# Designing a nanobody against a Chromatiaceae polyketide cyclase family protein

The target is a protein of the polyketide cyclase/dehydrase and lipid transport family from Chromatiaceae, or possibly one domain of it. The site combines a largely helical stretch with neighboring strands and loops, presenting both hydrophobic and charged side chains.

Target sequence: MIKAQASTLIRRPPAPVFEFVADNFHRNYPRWSPEVKQFQVLSEGAIRTGWRARQVRVDVGRRTEATFRVSGYEPGRRLSFEGISRPFRVDYRFEPVHHHTRVTFTFELPRLELMWRPFERLIRATVQDSAERLVQNVKRLAEAELPAPDLRSPSGDALD

Starting nanobody: DVQLVESGGGLVQPGGSLRLSCAASGDIFSSYIIGWYRQAPGKQRELVATISSKGRTEYADSVKGRFTISRDNAKNTVYLQMNSLRPEDTAVYYCNALLIFGGVNFEMYWGQGTLVTVSS

The two are predicted to dock like this:
């Protein structure tokens, strides 16, 4: 199993961050993952467990297609996906840190085919780099677009 | 397709130095993770060093502090500077290019290898 996890502090309040990343995933995901060239919602209604989507990615000239579904949805706290056509799991977790939000992104590839197992360390390092880039992209977009928190509350993060 | 050609191998005394080169042909070299692997006689191929598309490096514990991987994207070339060589570094050294795309898809290419012999 390949697992990568990255976290970042987004200097914006949790509710707007969750709305931006999770509730509006269908609008905003291609913005932090610009390799996504087509995104098609396959379910009606708001994002919830069982909601499905299809994406077409073009990475370094290679076109791929994947269908996935929401495997978990906890309002304000968590959005997770699993692949339908390809085996992967993705999790976005949102935790308040004073007036800010820690976003933790987790990617799992549950099974690595035998031919790739001798290269697992190289694959893991690459997937980890991608997870780290993803959370920094989310941070950059959220901090550019969402209003700054009210720091008069005693729960504010003075180190930010 | 990517074709990889290693060079710079040879015979060297313990404590000596060699610089291996991996020249690549093909598109998108700057997007590949490049690795050096080695295979000693009768042993499995093992990872020596990697360099990511962004220049992040990793080393096997057995070569840390002695080997340095670097890349020159303008020349489509990756280097392995090997210092303080030991007899146990004797192996065929292979360059490898790995592309990961679409989150779960892989392409991998190998060079032909270059022999490094460390002997008195």
């Amino acid at each position: 199993m390949i697992k990568a996890q990255a976290s970042t502090l987004i200097r914006r309040p949790p509710a707007p961050v969750f709305e931006f990343v999770a509730d509006n995933f269908h609008r905003n995901y291609p913005r932090w993952s610009p390799e996504v060239k087509q995104f098609q919602v396959l379910s009606e209604g708001a994002i919830r467990t069982g909601w499905r989507a299809r994406q077409v990615r073009v990475d370094v000239g290679r076109r791929t297609e994947a269908t996935f579904r929401v495997s978990g949805y906890e309002p304000g706290r968590r959005l997770s996906f699993e692949g339908i056509s390809r085996p992967f799991r993705v999790d976005y977790r949102f935790e308040p840190v004073h007036h800010h939000t820690r976003v933790t992104f987790t990617f799992e590839l549950p099974r690595l085919e035998l031919m790739w197992r001798p290269f697992e360390r190289l694959i893991r390092a690459t997937v980890q780099d991608s997870a780290e880039r993803l959370v920094q992209n989310v941070k950059r977009l959220a901090e550019a677009e969402l209003p700054a928190p009210d720091l008069r509350s005693p729960s504010g993060d003075a180190l930010d | 397709d990517v074709q990889l050609v290693e060079s710079g191998g040879g015979l060297v005394q313990p404590g000596g130095s060699l610089r291996l080169s991996c020249a690549a042909s093909g598109d998108i070299f700057s997007s590949y993770i490049i690795g050096w692997y080695r295979q000693a006689p009768g042993k499995q191929r093992e990872l020596v060093a990697t360099i990511s598309s962004k220049g992040r490096t990793e080393y096997a514990d057995s070569v840390k502090g002695r080997f340095t991987i670097s890349r020159d994207n303008a020349k489509n070339t990756v280097y392995l500077q090997m210092n303080s060589l030991r007899p146990e570094d004797t192996a065929v050294y292979y360059c490898n290019a790995l592309l990961i795309f679409g989150g779960v898809n892989f392409e991998m290419y190998w060079g032909q290898g270059t022999l490094v012999t460390v002997s008195s």

Residues are numbered sequentially along each chain, not by an antibody scheme, and all mutations are in the nanobody. Every structure and outcome here is computed, not measured.

## CDR3 and the hydrophobic patch

The first variant is Phe106Tyr. In CDR3, Phe106 rests against the target's Leu112, Trp116 and Ile123. The variant is predicted to bind worse than the starting design. It yields no reliable pose, but a plausible reason is that the added hydroxyl is costly to bury among nonpolar side chains.

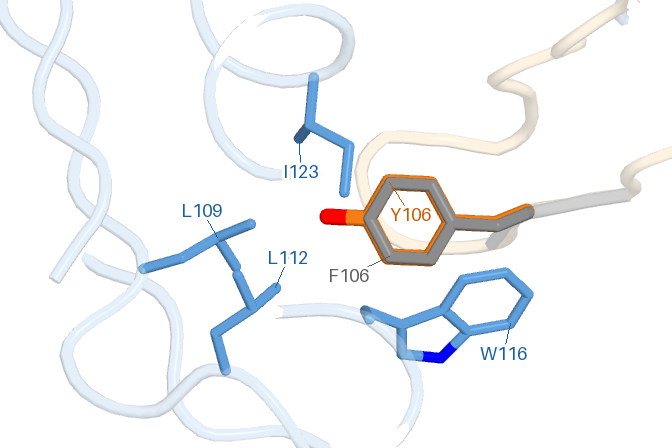
Phe106Tyr near target Leu112, Trp116 and Ile123, with the old side chain gray, the new one orange and target residues blue. Only one of the repeated predictions is pictured each time, with dashes for its possible hydrogen bonds; only those that persist from model to model count as bonds in the text.

Phe106Glu replaces the same ring with a carboxylate. This is also a poorer predicted binder, with no dependable pose. A charge would probably give up its surrounding water here and get little in return.

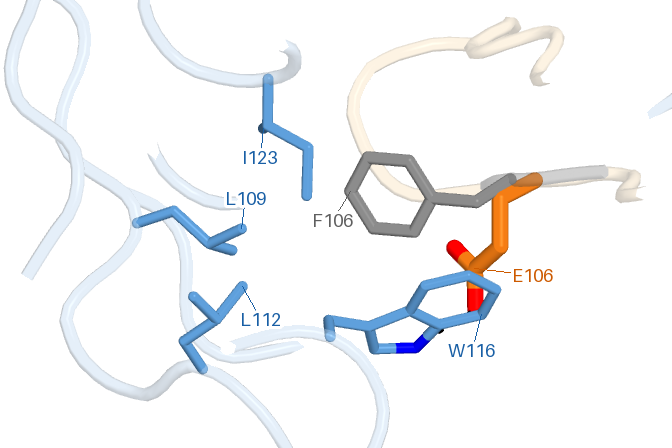
Phe106Glu with target Leu109, Leu112, Trp116 and Ile123.

## From CDR2 to the CDR3 loop

Next comes Thr50Ser + Phe101Ser + Tyr109Asn. Thr50 in CDR2 meets target Leu122, Phe101 lies against target Arg62 and Thr64, and Tyr109 grazes that same arginine. The combination is predicted to be neutral, so the starting design stays. Ser50 still reaches Leu122, Ser101 keeps only Arg62, and Asn109 makes no lasting contact. The lost contacts seem to matter little at this stage.

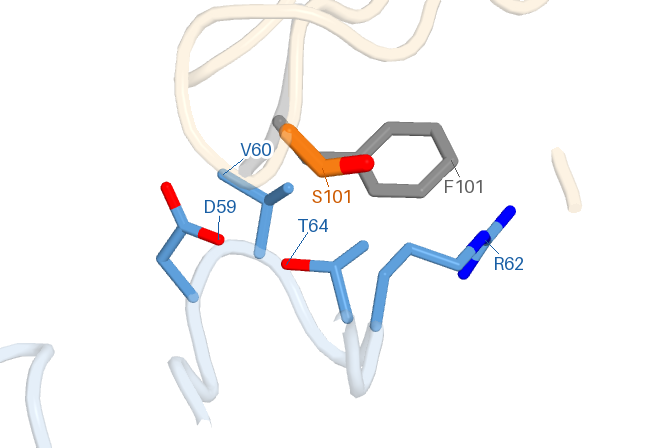
Phe101Ser with target Asp59, Val60, Arg62 and Thr64.

Gly102Glu + Val104Leu enlarges two CDR3 residues. The backbone of Gly102 hydrogen-bonds to target Asp59, while Val104 sits against target Arg86, Phe88 and Leu109. The pair comes out behind in the prediction, and its placement is uncertain. Glutamate could repel Asp59, or leucine could crowd the space that valine fills.

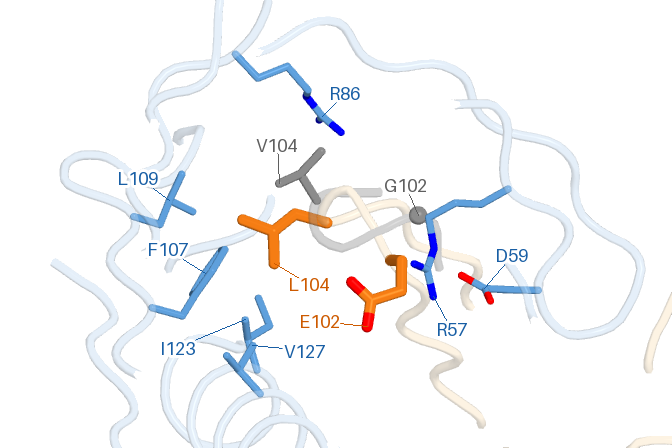
Gly102Glu + Val104Leu with target Arg57, Asp59, Arg86, Phe107 and Leu109.

Leu99Ile + Gly102His changes that glycine again, along with a leucine that touches target Val60 and Arg62. This variant is predicted to bind far worse, and no convincing complex emerges. Position 102 may lack room for a side chain or need glycine's backbone freedom, although neither substitution there is tested alone.

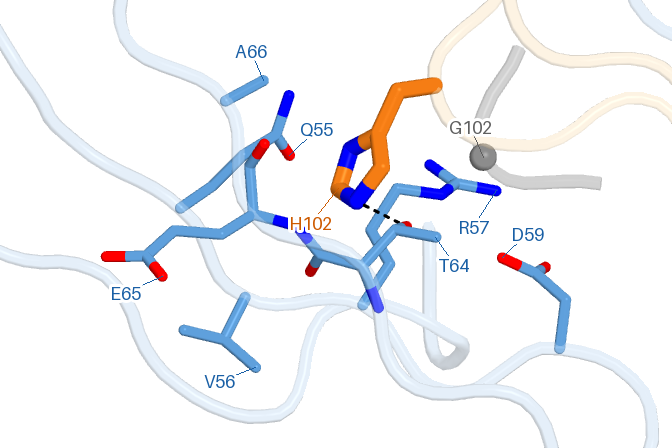
Gly102His with target Gln55, Arg57, Asp59 and Thr64.

In Gly103Thr + Phe106Pro, the glycine only brushes target Phe107, and the phenylalanine is the one against target Leu112, Trp116 and Ile123. The predicted effect is strongly negative, again without a trustworthy pose. Proline removes the ring and constrains the backbone, which fits the earlier sensitivity of position 106, but threonine's share is unknown.

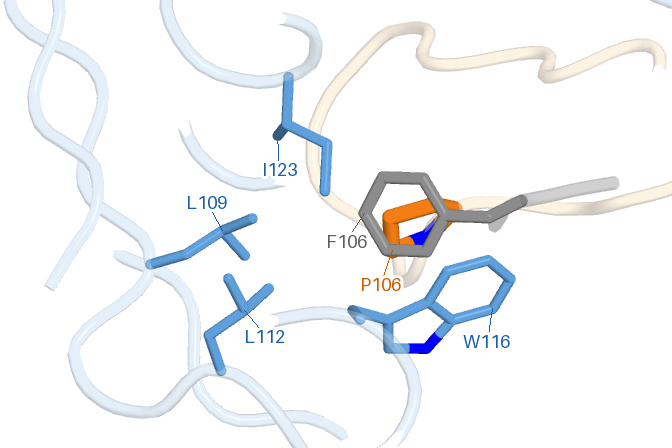
Phe106Pro with target Leu109, Leu112, Trp116 and Ile123.

## CDR1 and the tip of CDR3

Ile28Val trims a CDR1 side chain that leans on target Val60. Predicted binding is about the same, and the mutation is not kept. Valine preserves the contact, so the extra methyl group appears dispensable.

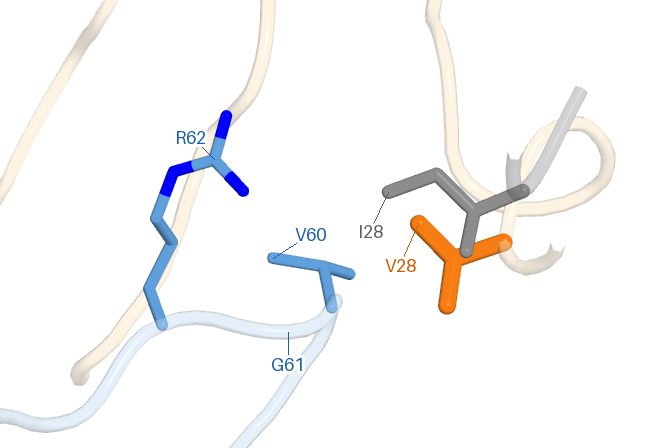
Ile28Val with target Val60, Gly61 and Arg62.

Gly103Leu adds a hydrophobic side chain where glycine skims target Phe107. It is predicted to bind better and becomes the best design so far. Leu103 nestles against the target's Phe107 and Val127, probably filling space that glycine leaves open. That apparently outweighs the loss of the Gly102 hydrogen bond to target Asp59, the Ile33 contact with target Thr126 and the Leu98 contact with target Ile123.

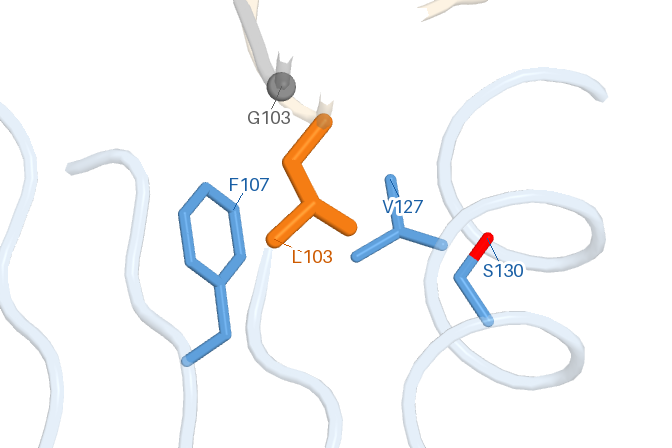
Gly103Leu with target Phe107, Val127 and Ser130.

## The helix face and its flanks

Building on Leu103, Ile33Val + Glu58Asp + Asn105His alters all three CDRs. Ile33 touches target Leu122, Glu58 forms a salt bridge with target Arg121, and Asn105 hydrogen-bonds to target Arg86. The variant comes out ahead in the prediction, and all three mutations are carried forward.

Val33 now meets the target's Leu122, Ala125, Thr126 and Asp129. Asp58 keeps the salt bridge, while His105 only lightly touches target Thr64 and Arg86. The nanobody's Leu47, Ser53 and Arg56 gain interactions with target Arg121, Asp129 and Glu132, respectively. Meanwhile, Tyr32 loses its hydrogen bond to target Arg62, and Leu98 leaves target Trp116 and Phe119. Shorter side chains may let the nanobody settle closer to the helix, but no single mutation can take the credit.

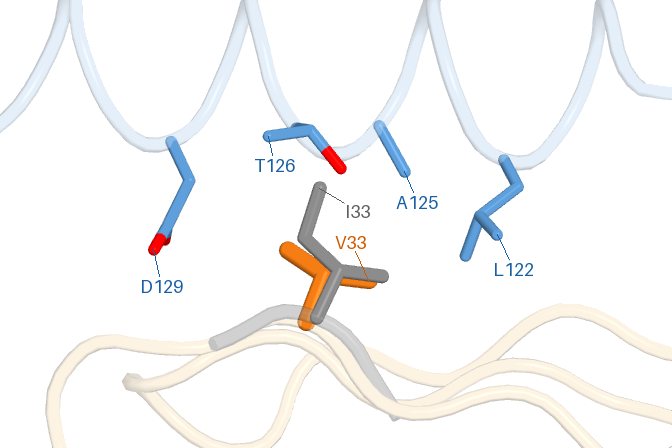
Ile33Val with target Leu122, Ala125, Thr126 and Asp129, the old binder overlaid on the new pose.

Arg56Tyr changes the CDR2 arginine paired with target Glu132. It is predicted to be deleterious. Tyrosine makes only glancing contact with the glutamate, and a new backbone hydrogen bond from Ser31 to target Arg133 evidently does not compensate. This acidic part of the helix seems to favor a positive charge.

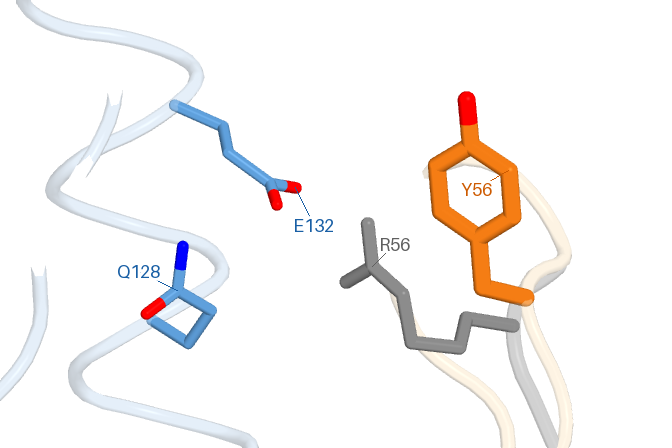
Arg56Tyr with target Gln128 and Glu132.

Asp58Glu + Phe101Asn restores the original partner of target Arg121 and replaces a ring that now covers target Asp59, Arg62 and Thr64. The result is a far poorer predicted binder. Glu58 retains the salt bridge, and Asn101 touches Asp59 and hydrogen-bonds to the Arg62 backbone. Nearby, His105 and Glu107 gain some packing, but Leu99 loses target Arg62, and Leu103 loses target Arg57 and Phe88. CDR3 may be seated less well. Since an earlier design tolerated Ser101, losing the ring is not by itself a sure explanation.

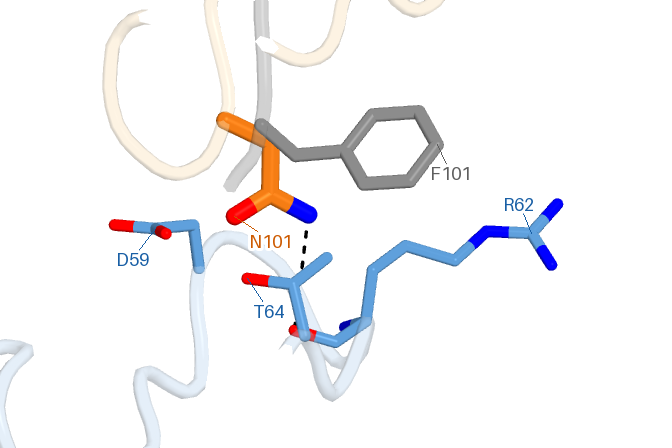
Phe101Asn with target Asp59, Arg62 and Thr64.

## Where CDR3 meets helix and strands

In Tyr32Trp + Ile100Gln, the tyrosine makes marginal contact with target Val60 and the isoleucine lies against target Thr126. The predicted effect is positive, making this the best design so far. Trp32 has no persistent target contact, whereas Gln100 hydrogen-bonds to target Ser130. Phe106 also trades target Leu112 for Val127. Matching an amide to the serine hydroxyl is an attractive explanation, though tryptophan could help indirectly.

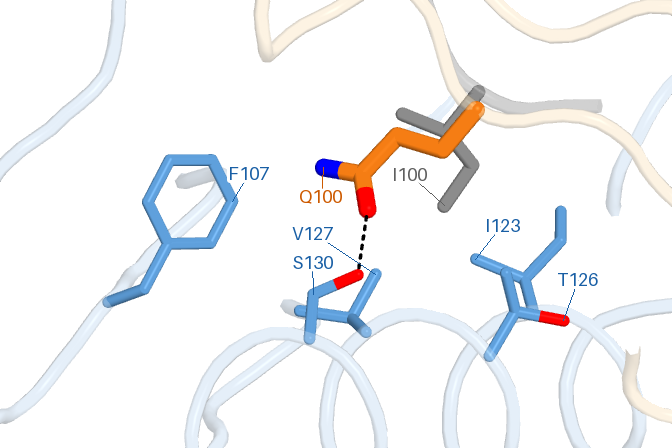
Ile100Gln with target Ile123, Thr126, Val127 and Ser130.

Phe101Tyr adds a hydroxyl to the ring over target Asp59, Arg62 and Thr64. It comes out about level in the prediction, so phenylalanine stays. Tyrosine keeps the same contacts. These polar surroundings probably accommodate a hydroxyl more easily than those of position 106.

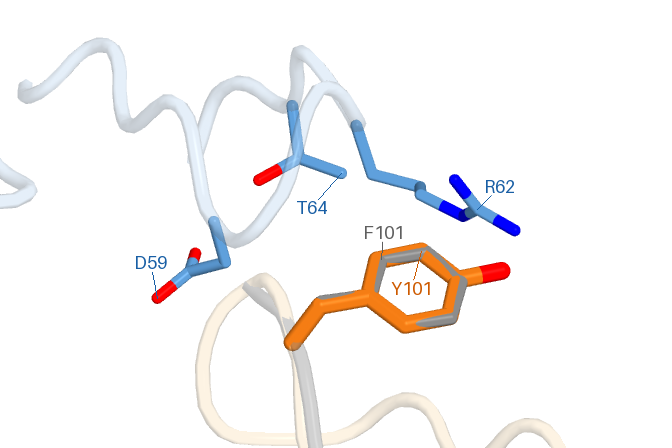
Phe101Tyr with target Asp59, Arg62 and Thr64.

## CDR2 and CDR3 along the helix

Ser53Gly + Tyr59Phe + Phe106Met involves both loops. Ser53 hydrogen-bonds to target Asp129 through side chain and backbone, and the Tyr59 backbone bonds to target Arg121. Phe106 now contacts target Leu109, Trp116, Ile123 and Val127. This variant is predicted to bind worse.

The backbone bonds survive, but the serine's side-chain bond is gone, and Met106 reaches only Trp116 and Ile123. Gln100 also loses target Ser130, while Ser52 and Lys54 pick up interactions with target Asp129. Less complete filling of the hydrophobic patch is one plausible cause among several.

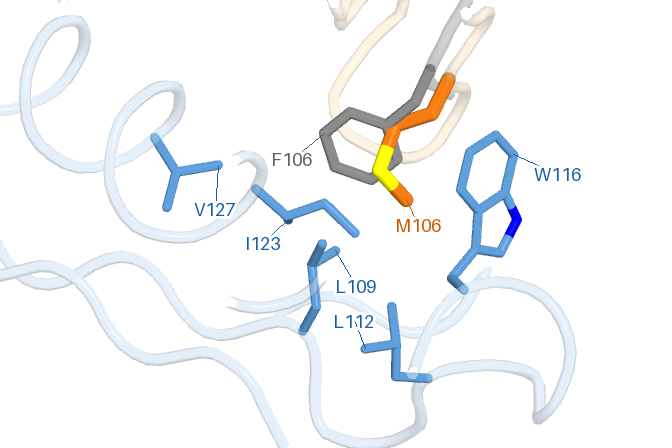
Phe106Met with target Leu109, Trp116, Ile123 and Val127.

Tyr59Phe + Gln100Leu changes the tyrosine whose backbone bonds to target Arg121 and the glutamine bonded to target Ser130. The pair comes out behind in the prediction. Phe59 keeps its backbone bond, but Leu100 merely grazes target Asp59, Thr126, Val127 and Ser130, and Arg56 loses a salt bridge to target Asp129. This fits a preference for a polar group at position 100, although Tyr59Phe, present in this variant and the previous one, could contribute.

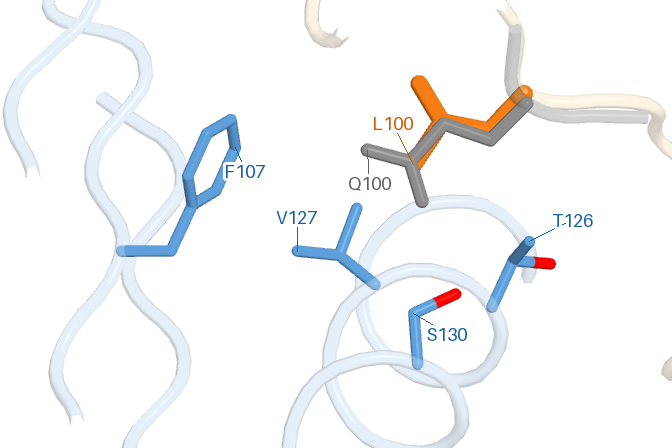
Gln100Leu with target Phe107, Thr126, Val127 and Ser130.

## The complete interface

The best design overall carries Tyr32Trp + Ile33Val + Glu58Asp + Ile100Gln + Gly103Leu + Asn105His. It is predicted to bind far better than the starting nanobody, and its interface is modeled with confidence.

Final nanobody: DVQLVESGGGLVQPGGSLRLSCAASGDIFSSWVIGWYRQAPGKQRELVATISSKGRTDYADSVKGRFTISRDNAKNTVYLQMNSLRPEDTAVYYCNALLQFGLVHFEMYWGQGTLVTVSS

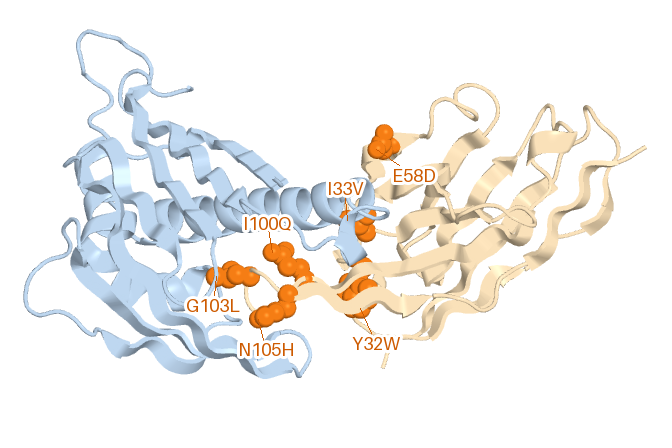
The final complex, with the target pale blue, the binder pale orange and side chains that differ from the start shown as orange spheres.

## What this target wants from a binder

The predictions favor a hydrophobic CDR3 core. Phe106 covers the target's Leu109, Trp116, Ile123 and Val127, with Val104 beside it. Leu103, the only beneficial mutation tested alone, ends up against target Arg57, Phe88 and Phe107. Leu98, Met108 and the framework's Tyr37 and Trp110 extend the modeled packing across the target's hydrophobic residues from Trp116 to Ile123, though these nanobody positions are never varied.

Along the helix, the predictions favor complementary polar groups: Arg56 for target Asp129 and Glu132, Ser53 for target Asp129, an acid at 58 for target Arg121, and Gln100 for target Ser130. A compact valine suits position 33. Apart from Arg56, these preferences rest on combined mutations.

There is some latitude, with isoleucine or valine at 28 and phenylalanine or tyrosine at 101. The predictions argue most clearly against a polar or charged replacement for Phe106 and against trading Arg56 for tyrosine. More tentatively, they disfavor proline or methionine at 106, a large side chain at 102, and the combination of Glu58 with Asn101.